# Designing a minibinder against maleylpyruvate isomerase

The target is a bacterial maleylpyruvate isomerase. The site is a patch of helices and loops carrying both charged and hydrophobic side chains.

Target sequence: MSLKLYGYWRSSASYRVRIALNLKQLDYDYVPVHLVKDGGEQHLTSYQQLNPAELVPTFVDEDEDVILNQSLAIIEYLHERYDSGEELLPEHRLDRARVRALSYDLACDVQPLVNLRVLQQISADFNADDEHKAAWARNWNQRGLSAVEKRLQTTAGKYCFGFDVSLADICLVPQVYNAMRFKVDISAYPLIEKIYHNCLELDAFERARPENQPDAQ

Starting 91-residue binder: SKSVEELAEEGYKKMIEQFRKQGYVPSDLVGNIFYAAELAGYTPKEVFEAVKEVLEEKAEKGLMTEEEKEALLKQALKDKEKLEKKEKARQ

In silico complex, binder last:
Amino acid sequence: MSLKLYGYWRSSASYRVRIALNLKQLDYDYVPVHLVKDGGEQHLTSYQQLNPAELVPTFVDEDEDVILNQSLAIIEYLHERYDSGEELLPEHRLDRARVRALSYDLACDVQPLVNLRVLQQISADFNADDEHKAAWARNWNQRGLSAVEKRLQTTAGKYCFGFDVSLADICLVPQVYNAMRFKVDISAYPLIEKIYHNCLELDAFERARPENQPDAQ
Amino acid sequence: SKSVEELAEEGYKKMIEQFRKQGYVPSDLVGNIFYAAELAGYTPKEVFEAVKEVLEEKAEKGLMTEEEKEALLKQALKDKEKLEKKEKARQ
């Protein structure tokens, strides 16, 4: 296939791109990059040539000779490039700005604080054990989800912004998955919990679940 | 902690206030008002009348054109009818 996604089943950022590809009804080759085994395959020289930041995901569109890193940039590329499937962003510029703002609260201000390399770094620098790292991830997830829960009071319908799925849902569902892994009680965020389950009723979200990926353990 | 119904009640009231005050009407706002109101236990008719009242007030104050008002009334009627069908399907 002309589209490739280099990712990891448990990565929230890879999860976002899987959802977006499925919503656009695009076929792609999934190429696993194991972030833990053998010291992390993202650190191999061959992977660094695709992404010098040594992160997943990396997306390749062979027909356009494009290699993209950053899940948000990849998703906006898919939205602009392909007319198939669902629209990932609304047409009106102010609606679109509101969707992006909520999405960035999660993707830019939560996920980067609780990702694998940050957890590894606090272990290396401060001797954080597994519970220290879980508490760290729990704290930042709780702060982020609390803010999003408040925003949703005036935006939520069936999904984050009314009745059409958007980038906001694409960012929310993977972050909720991450939060639950670190034992955040999602029932503390009833609007988020309802949206999370509504999204998982959609085939595009269900197929993208970490547990359904070829590299899932 | 607040239930979904309590949060929906607060959201409904906030969205009605937002609708009354803002010049820009987010494309999802009317549908979201109906959704939150349903969760909070309002009838589709009650919600439609509340939305209609806000639209009439805004048009009278020159905050929207008659064309804009009629488009949003049409949307609100569709949302009302959706909820009425949903209620009948449960009976």

All structures and outcomes here are model predictions, not experimental results. Each step mutates the running best, initially the starting binder, and is compared with it.

## 1. V4P/L7E

V4P/L7E greatly reduces predicted binding. In binder helix 1, V4 rests on target P190, and L7 on target P190 and L191. The variant has no reliable pose. Proline can disturb a helix and glutamate suits hydrophobic contacts poorly, so either could contribute.

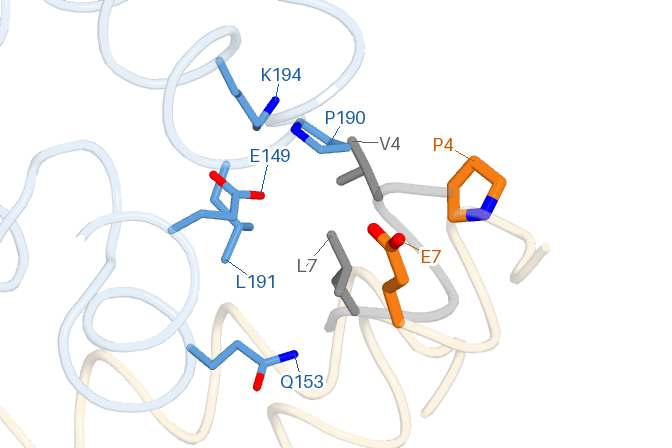
V4P/L7E laid onto the earlier pose near target P190 and L191, with old side chains gray, new ones orange and target residues blue. Only one of the repeated predictions is pictured each time, with dashes for its possible hydrogen bonds; only those that persist from model to model count as bonds in the text.

## 2. Q18A/P26I

With Q18A/P26I, the design is expected to be a much weaker binder. Binder Q18, in helix 1, only grazes target T154, while loop residue P26 lies against target R98. The variant cannot be placed confidently. Losing proline may loosen the loop, but the mutations are not separated.

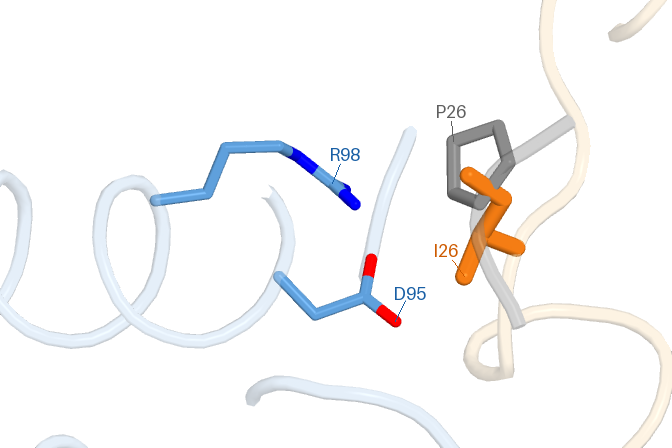
P26I beside target D95 and R98.

## 3. L7E

L7E alone is predicted to destabilize the complex severely. No dependable pose remains, probably because a charge replaces the leucine covering target P190 and L191. This mutation could account for step 1 without V4P.

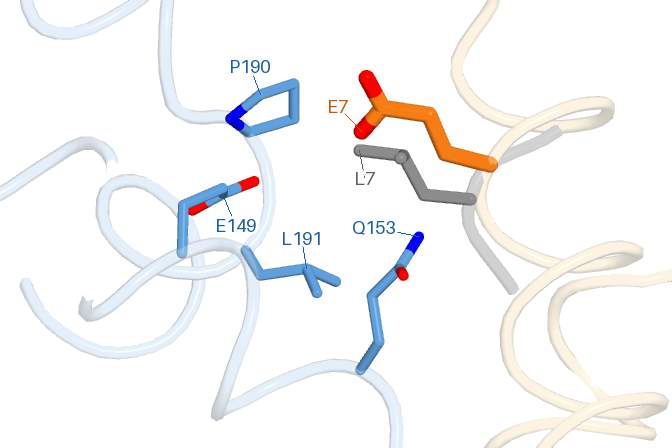
L7E laid onto the earlier pose near target P190 and L191.

## 4. S27F

The S27F variant is predicted to bind far more weakly. At the start of helix 2, binder S27 hydrogen-bonds to target D95 through both backbone and side chain. Phenylalanine removes the hydroxyl and adds bulk, which may explain why the pose becomes uncertain.

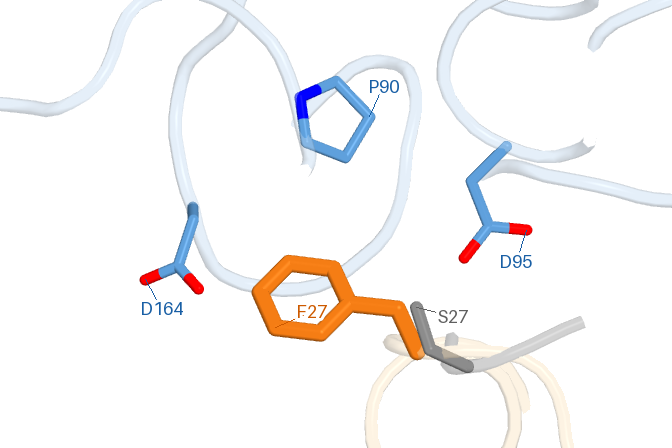
S27F near target P90, D95 and D164.

## 5. V47I/D79K

V47I/D79K greatly improves predicted binding and becomes the running best. Neither original residue has a steady target contact, nor does I47 in helix 3. K79, in helix 4, forms a salt bridge with target D164. Reversing the charge near this acid is the likelier cause, though it is not tested alone.

The pose also shifts. Binder V4 and L7 leave target P190, and binder E10 loses its hydrogen bond to target Q153. Binder Y24 and D28 gain packing on target D95 and T155 respectively, and binder N32 hydrogen-bonds to the backbone of target A156.

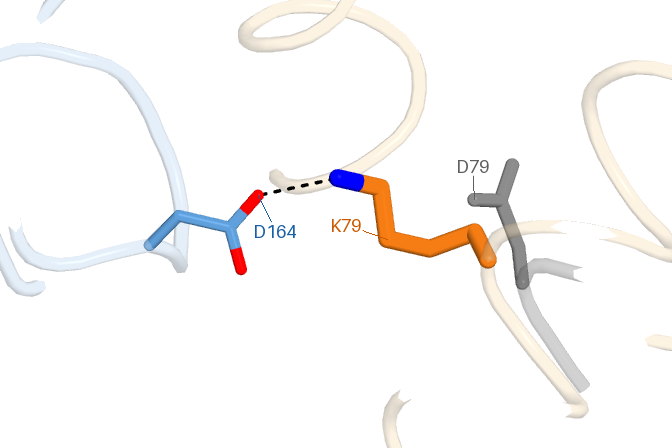
D79K beside target D164, with the old binder laid onto the new pose.

## 6. N32F/F34L

Predicted binding drops sharply with N32F/F34L. In helix 2, binder N32 bonds to the backbone of target A156, and binder F34 sits against target F163. The pair removes a hydrogen-bonding amide and an aromatic ring, leaving no trustworthy pose. Either loss could matter.

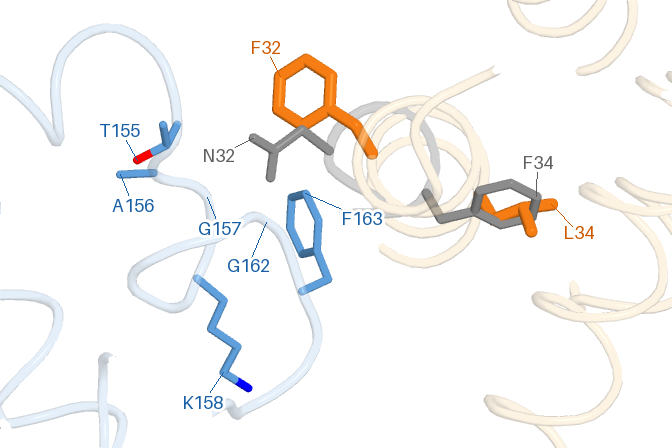
N32F/F34L near target A156, G162 and F163.

## 7. S27F/D28Y

S27F/D28Y is expected to make a far weaker binder. Binder F27 trades the backbone hydrogen bond to target D95 for packing on target P90, D95, V99 and F161. Its neighbor Y28 contacts target T155, F161 and G162 and bonds to the backbone of target T154.

The pose moves, however, and binder Y24 loses its packing on target H92 and L94 and its hydrogen bond to target D95. The new contacts apparently cannot compensate.

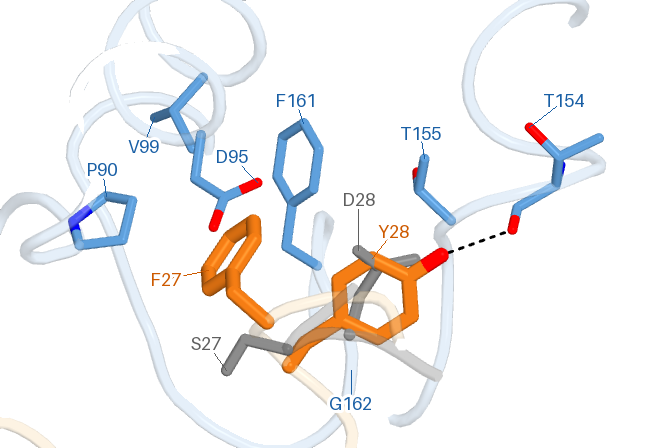
S27F/D28Y near target D95, V99, T155 and F161.

## 8. F19L

F19L is predicted to destabilize the complex strongly. Binder F19, in helix 1, has no lasting target contact, so the interface does not explain why the variant lacks a confident pose. The ring may support the binder's own fold.

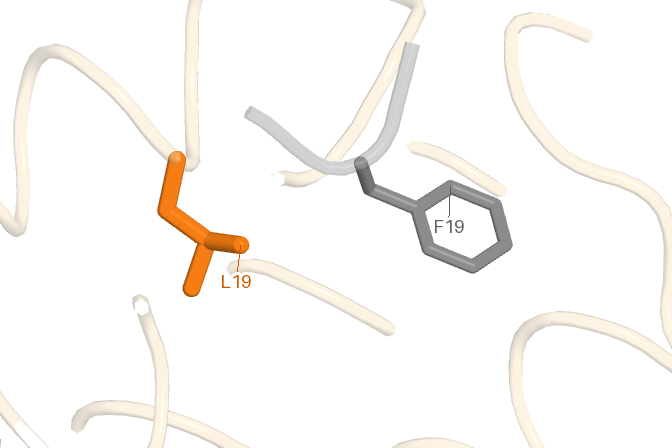
F19L laid onto the earlier pose, with no target residue close enough to draw.

## 9. D28Y

On its own, D28Y improves predicted binding and is carried forward. Binder D28 forms a salt bridge with target R98 but also sits near the like charge of target D95. Tyrosine gives up both and keeps the packing on target T155 and F161. Less repulsion and a broad ring plausibly outweigh the lost bridge. This also points to S27F as the liability in step 7.

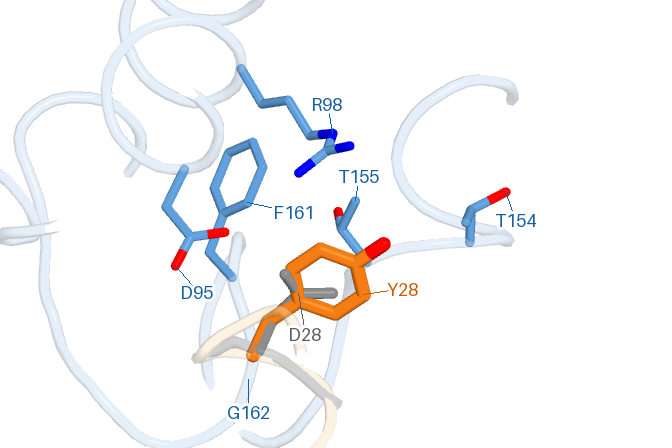
D28Y among target D95, R98, T155 and F161.

## 10. E38W

The E38W variant is predicted to bind more tightly and becomes the running best. In helix 2, binder E38 pairs with target K158 and touches target F163. Tryptophan drops the salt bridge and lies against both residues, while binder K82 gains packing on target D164. The indole probably covers the lysine's hydrocarbon stem and the phenyl ring better.

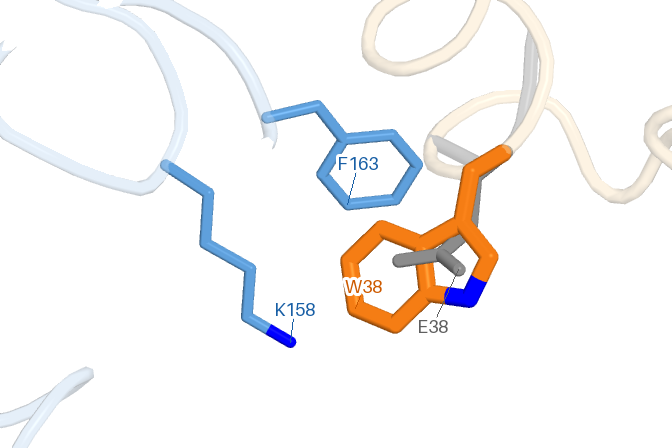
E38W beside target K158 and F163.

## 11. Y28H/K78Q

Y28H/K78Q reduces predicted binding. Binder H28 still touches target T155 and F161, but replaces packing on target T154 with a hydrogen bond to its backbone. In helix 4, binder Q78 loses the lysine's salt bridge with target E91. The smaller ring, the missing charge or both may be responsible.

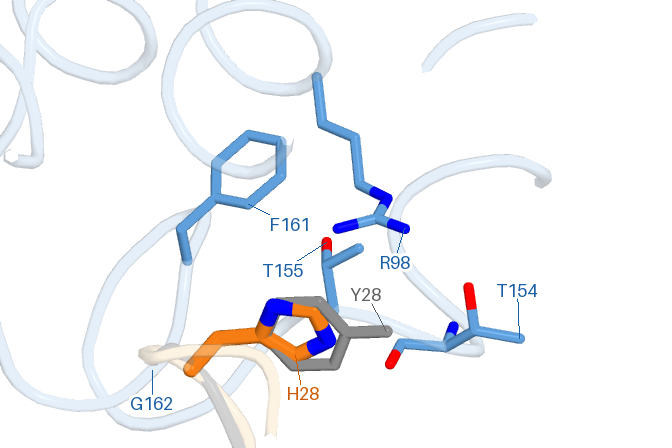
Y28H near target T154, T155 and F161.

## 12. K13Y/Y28E

A much weaker binder is expected from K13Y/Y28E, and its placement is uncertain. Binder K13, in helix 1, makes no steady target contact. E28 removes the ring lying on target T154, T155 and F161 and could restore repulsion with target D95. That makes it the likelier cause, though K13Y cannot be excluded.

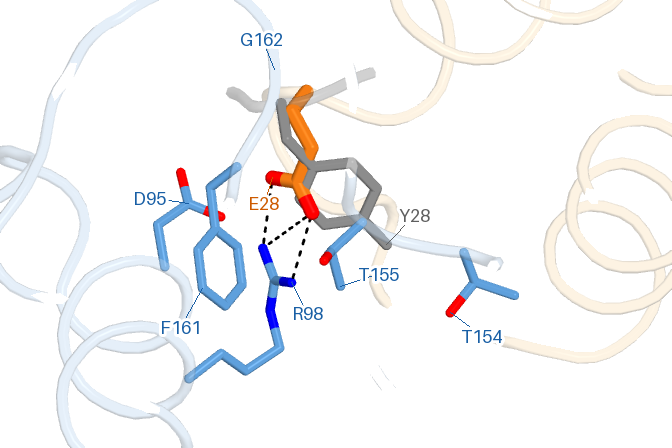
Y28E near target D95, T154, T155 and F161.

## 13. K82N

K82N leaves predicted binding essentially unchanged, and the running best keeps K82. This helix 4 position loses its packing and salt bridge with target D164, while binder R90 gains a bridge to target E86. That gain may compensate, or binder K79 and K86 may already satisfy target D164.

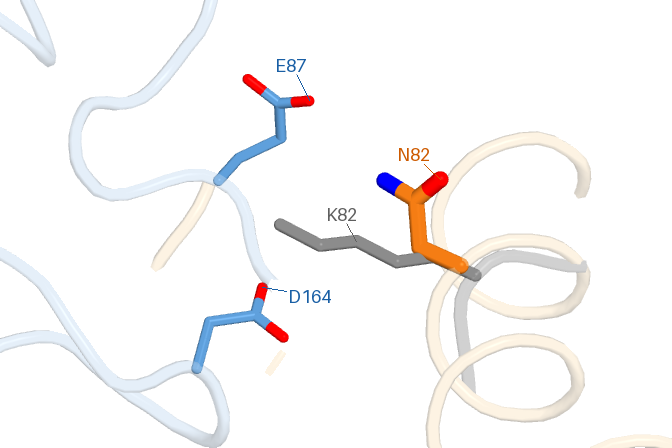
K82N near target E87 and D164.

## 14. Y28M

Y28M is predicted to bind much more weakly. Methionine reaches target T155 but not T154 or F161. Binder N32 loses its bond to target A156, and binder F34 and Y35 lose packing on target F163 and G157 respectively, although Y35 gains contact with target D164. A flexible hydrophobic chain seems unable to seat helix 2 as tyrosine does.

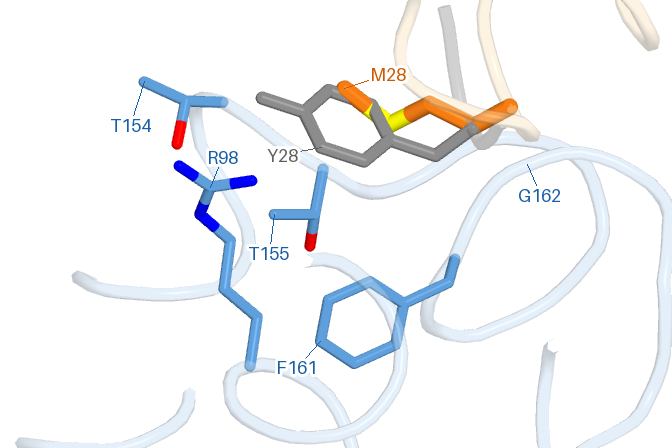
Y28M near target T154, T155 and F161.

## 15. L83F/K86Y

L83F/K86Y is predicted to destabilize the complex. In helix 4, binder F83 touches target F163, as leucine does. Binder Y86 exchanges salt bridges with target E86 and D164 for a hydrogen bond to target K158 and packing on target F163. Binder F34 and W38 both lose that ring, suggesting that the new aromatics displace them.

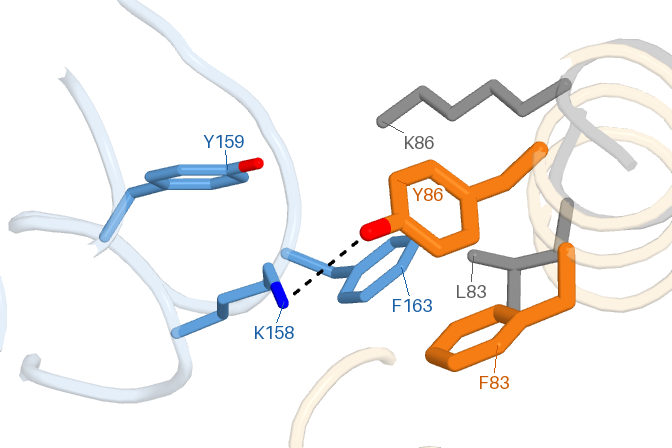
L83F/K86Y near target K158 and F163, with the old binder laid onto the new pose.

## 16. G31A/Y35F

Predicted binding is greatly reduced by G31A/Y35F. In helix 2, binder G31 brushes target F163, and alanine also grazes target G162. Binder F35 keeps target F163 but loses tyrosine's packing on target G157 and K158. Binder F34 loses target F163, and binder K86 loses target E86. The added methyl may crowd the interface, or the missing hydroxyl may loosen it.

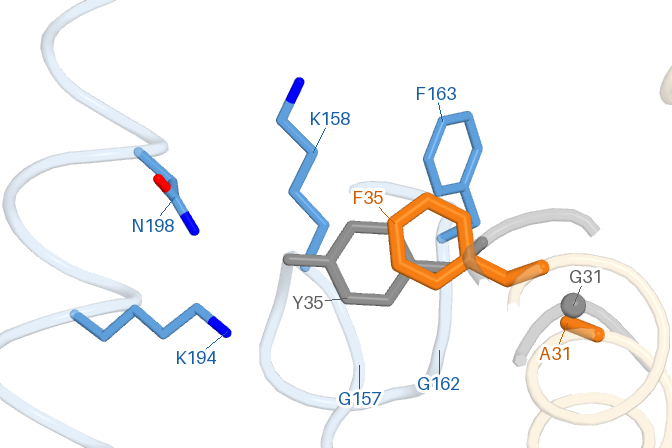
G31A/Y35F near target G157, K158, G162 and F163.

## 17. L83F

L83F alone is expected to give a far weaker binder. Position 83 still contacts target F163, but binder Y28, F34 and Y35 lose packing on target T154, F163 and G157 respectively. The larger side chain may push helix 2 out of place. The drop exceeds that in step 15, so K86Y appears to soften it.

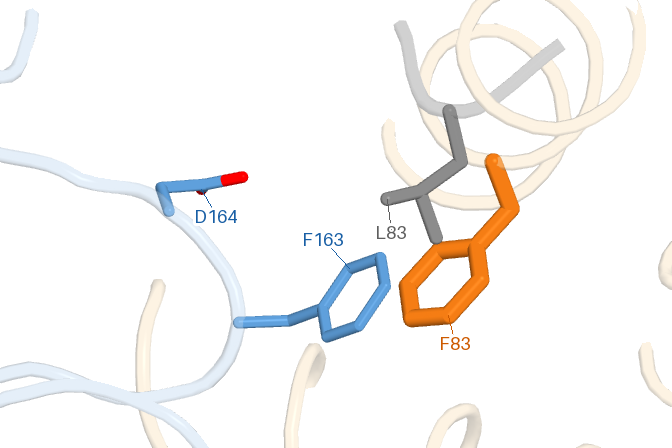
L83F near target F163 and D164.

## The best design

The best design comes from step 10 and carries D28Y/E38W/V47I/D79K. It is predicted to bind far more tightly than the starting binder, with a confidently modelled interface.

Final sequence: SKSVEELAEEGYKKMIEQFRKQGYVPSYLVGNIFYAAWLAGYTPKEIFEAVKEVLEEKAEKGLMTEEEKEALLKQALKKKEKLEKKEKARQ

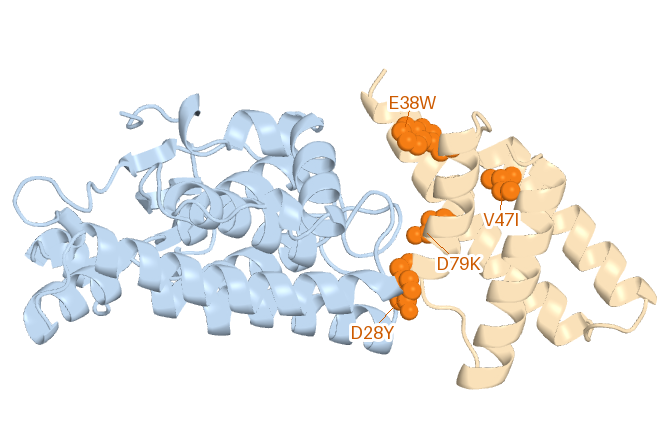
The final complex, with the target pale blue, the binder pale orange and side chains that differ from the start as orange spheres.

## What this target wants

The predictions favor an aromatic face on binder helix 2. Binder Y28 covers target T154, T155 and F161, while binder F34, Y35 and W38 gather around target F163, the last two also reaching K158. Leucine at binder position 83 completes this cluster.

Polar contacts flank it. Binder Y24 hydrogen-bonds to target D95 and R98, binder S27 to target D95, and binder N32 to the backbone of target A156. On helix 4, the predictions favor positive charge facing the target's acids: K78 for E91, K79 for D164, and K86 for E86 and D164. Binder K82 appears replaceable.

They disfavor phenylalanine at binder positions 27 and 83, an acid or methionine in place of Y28, and leucine in place of F19, even though that residue makes no steady target contact. Glutamate at binder position 7 is also disfavored, at least in the starting pose.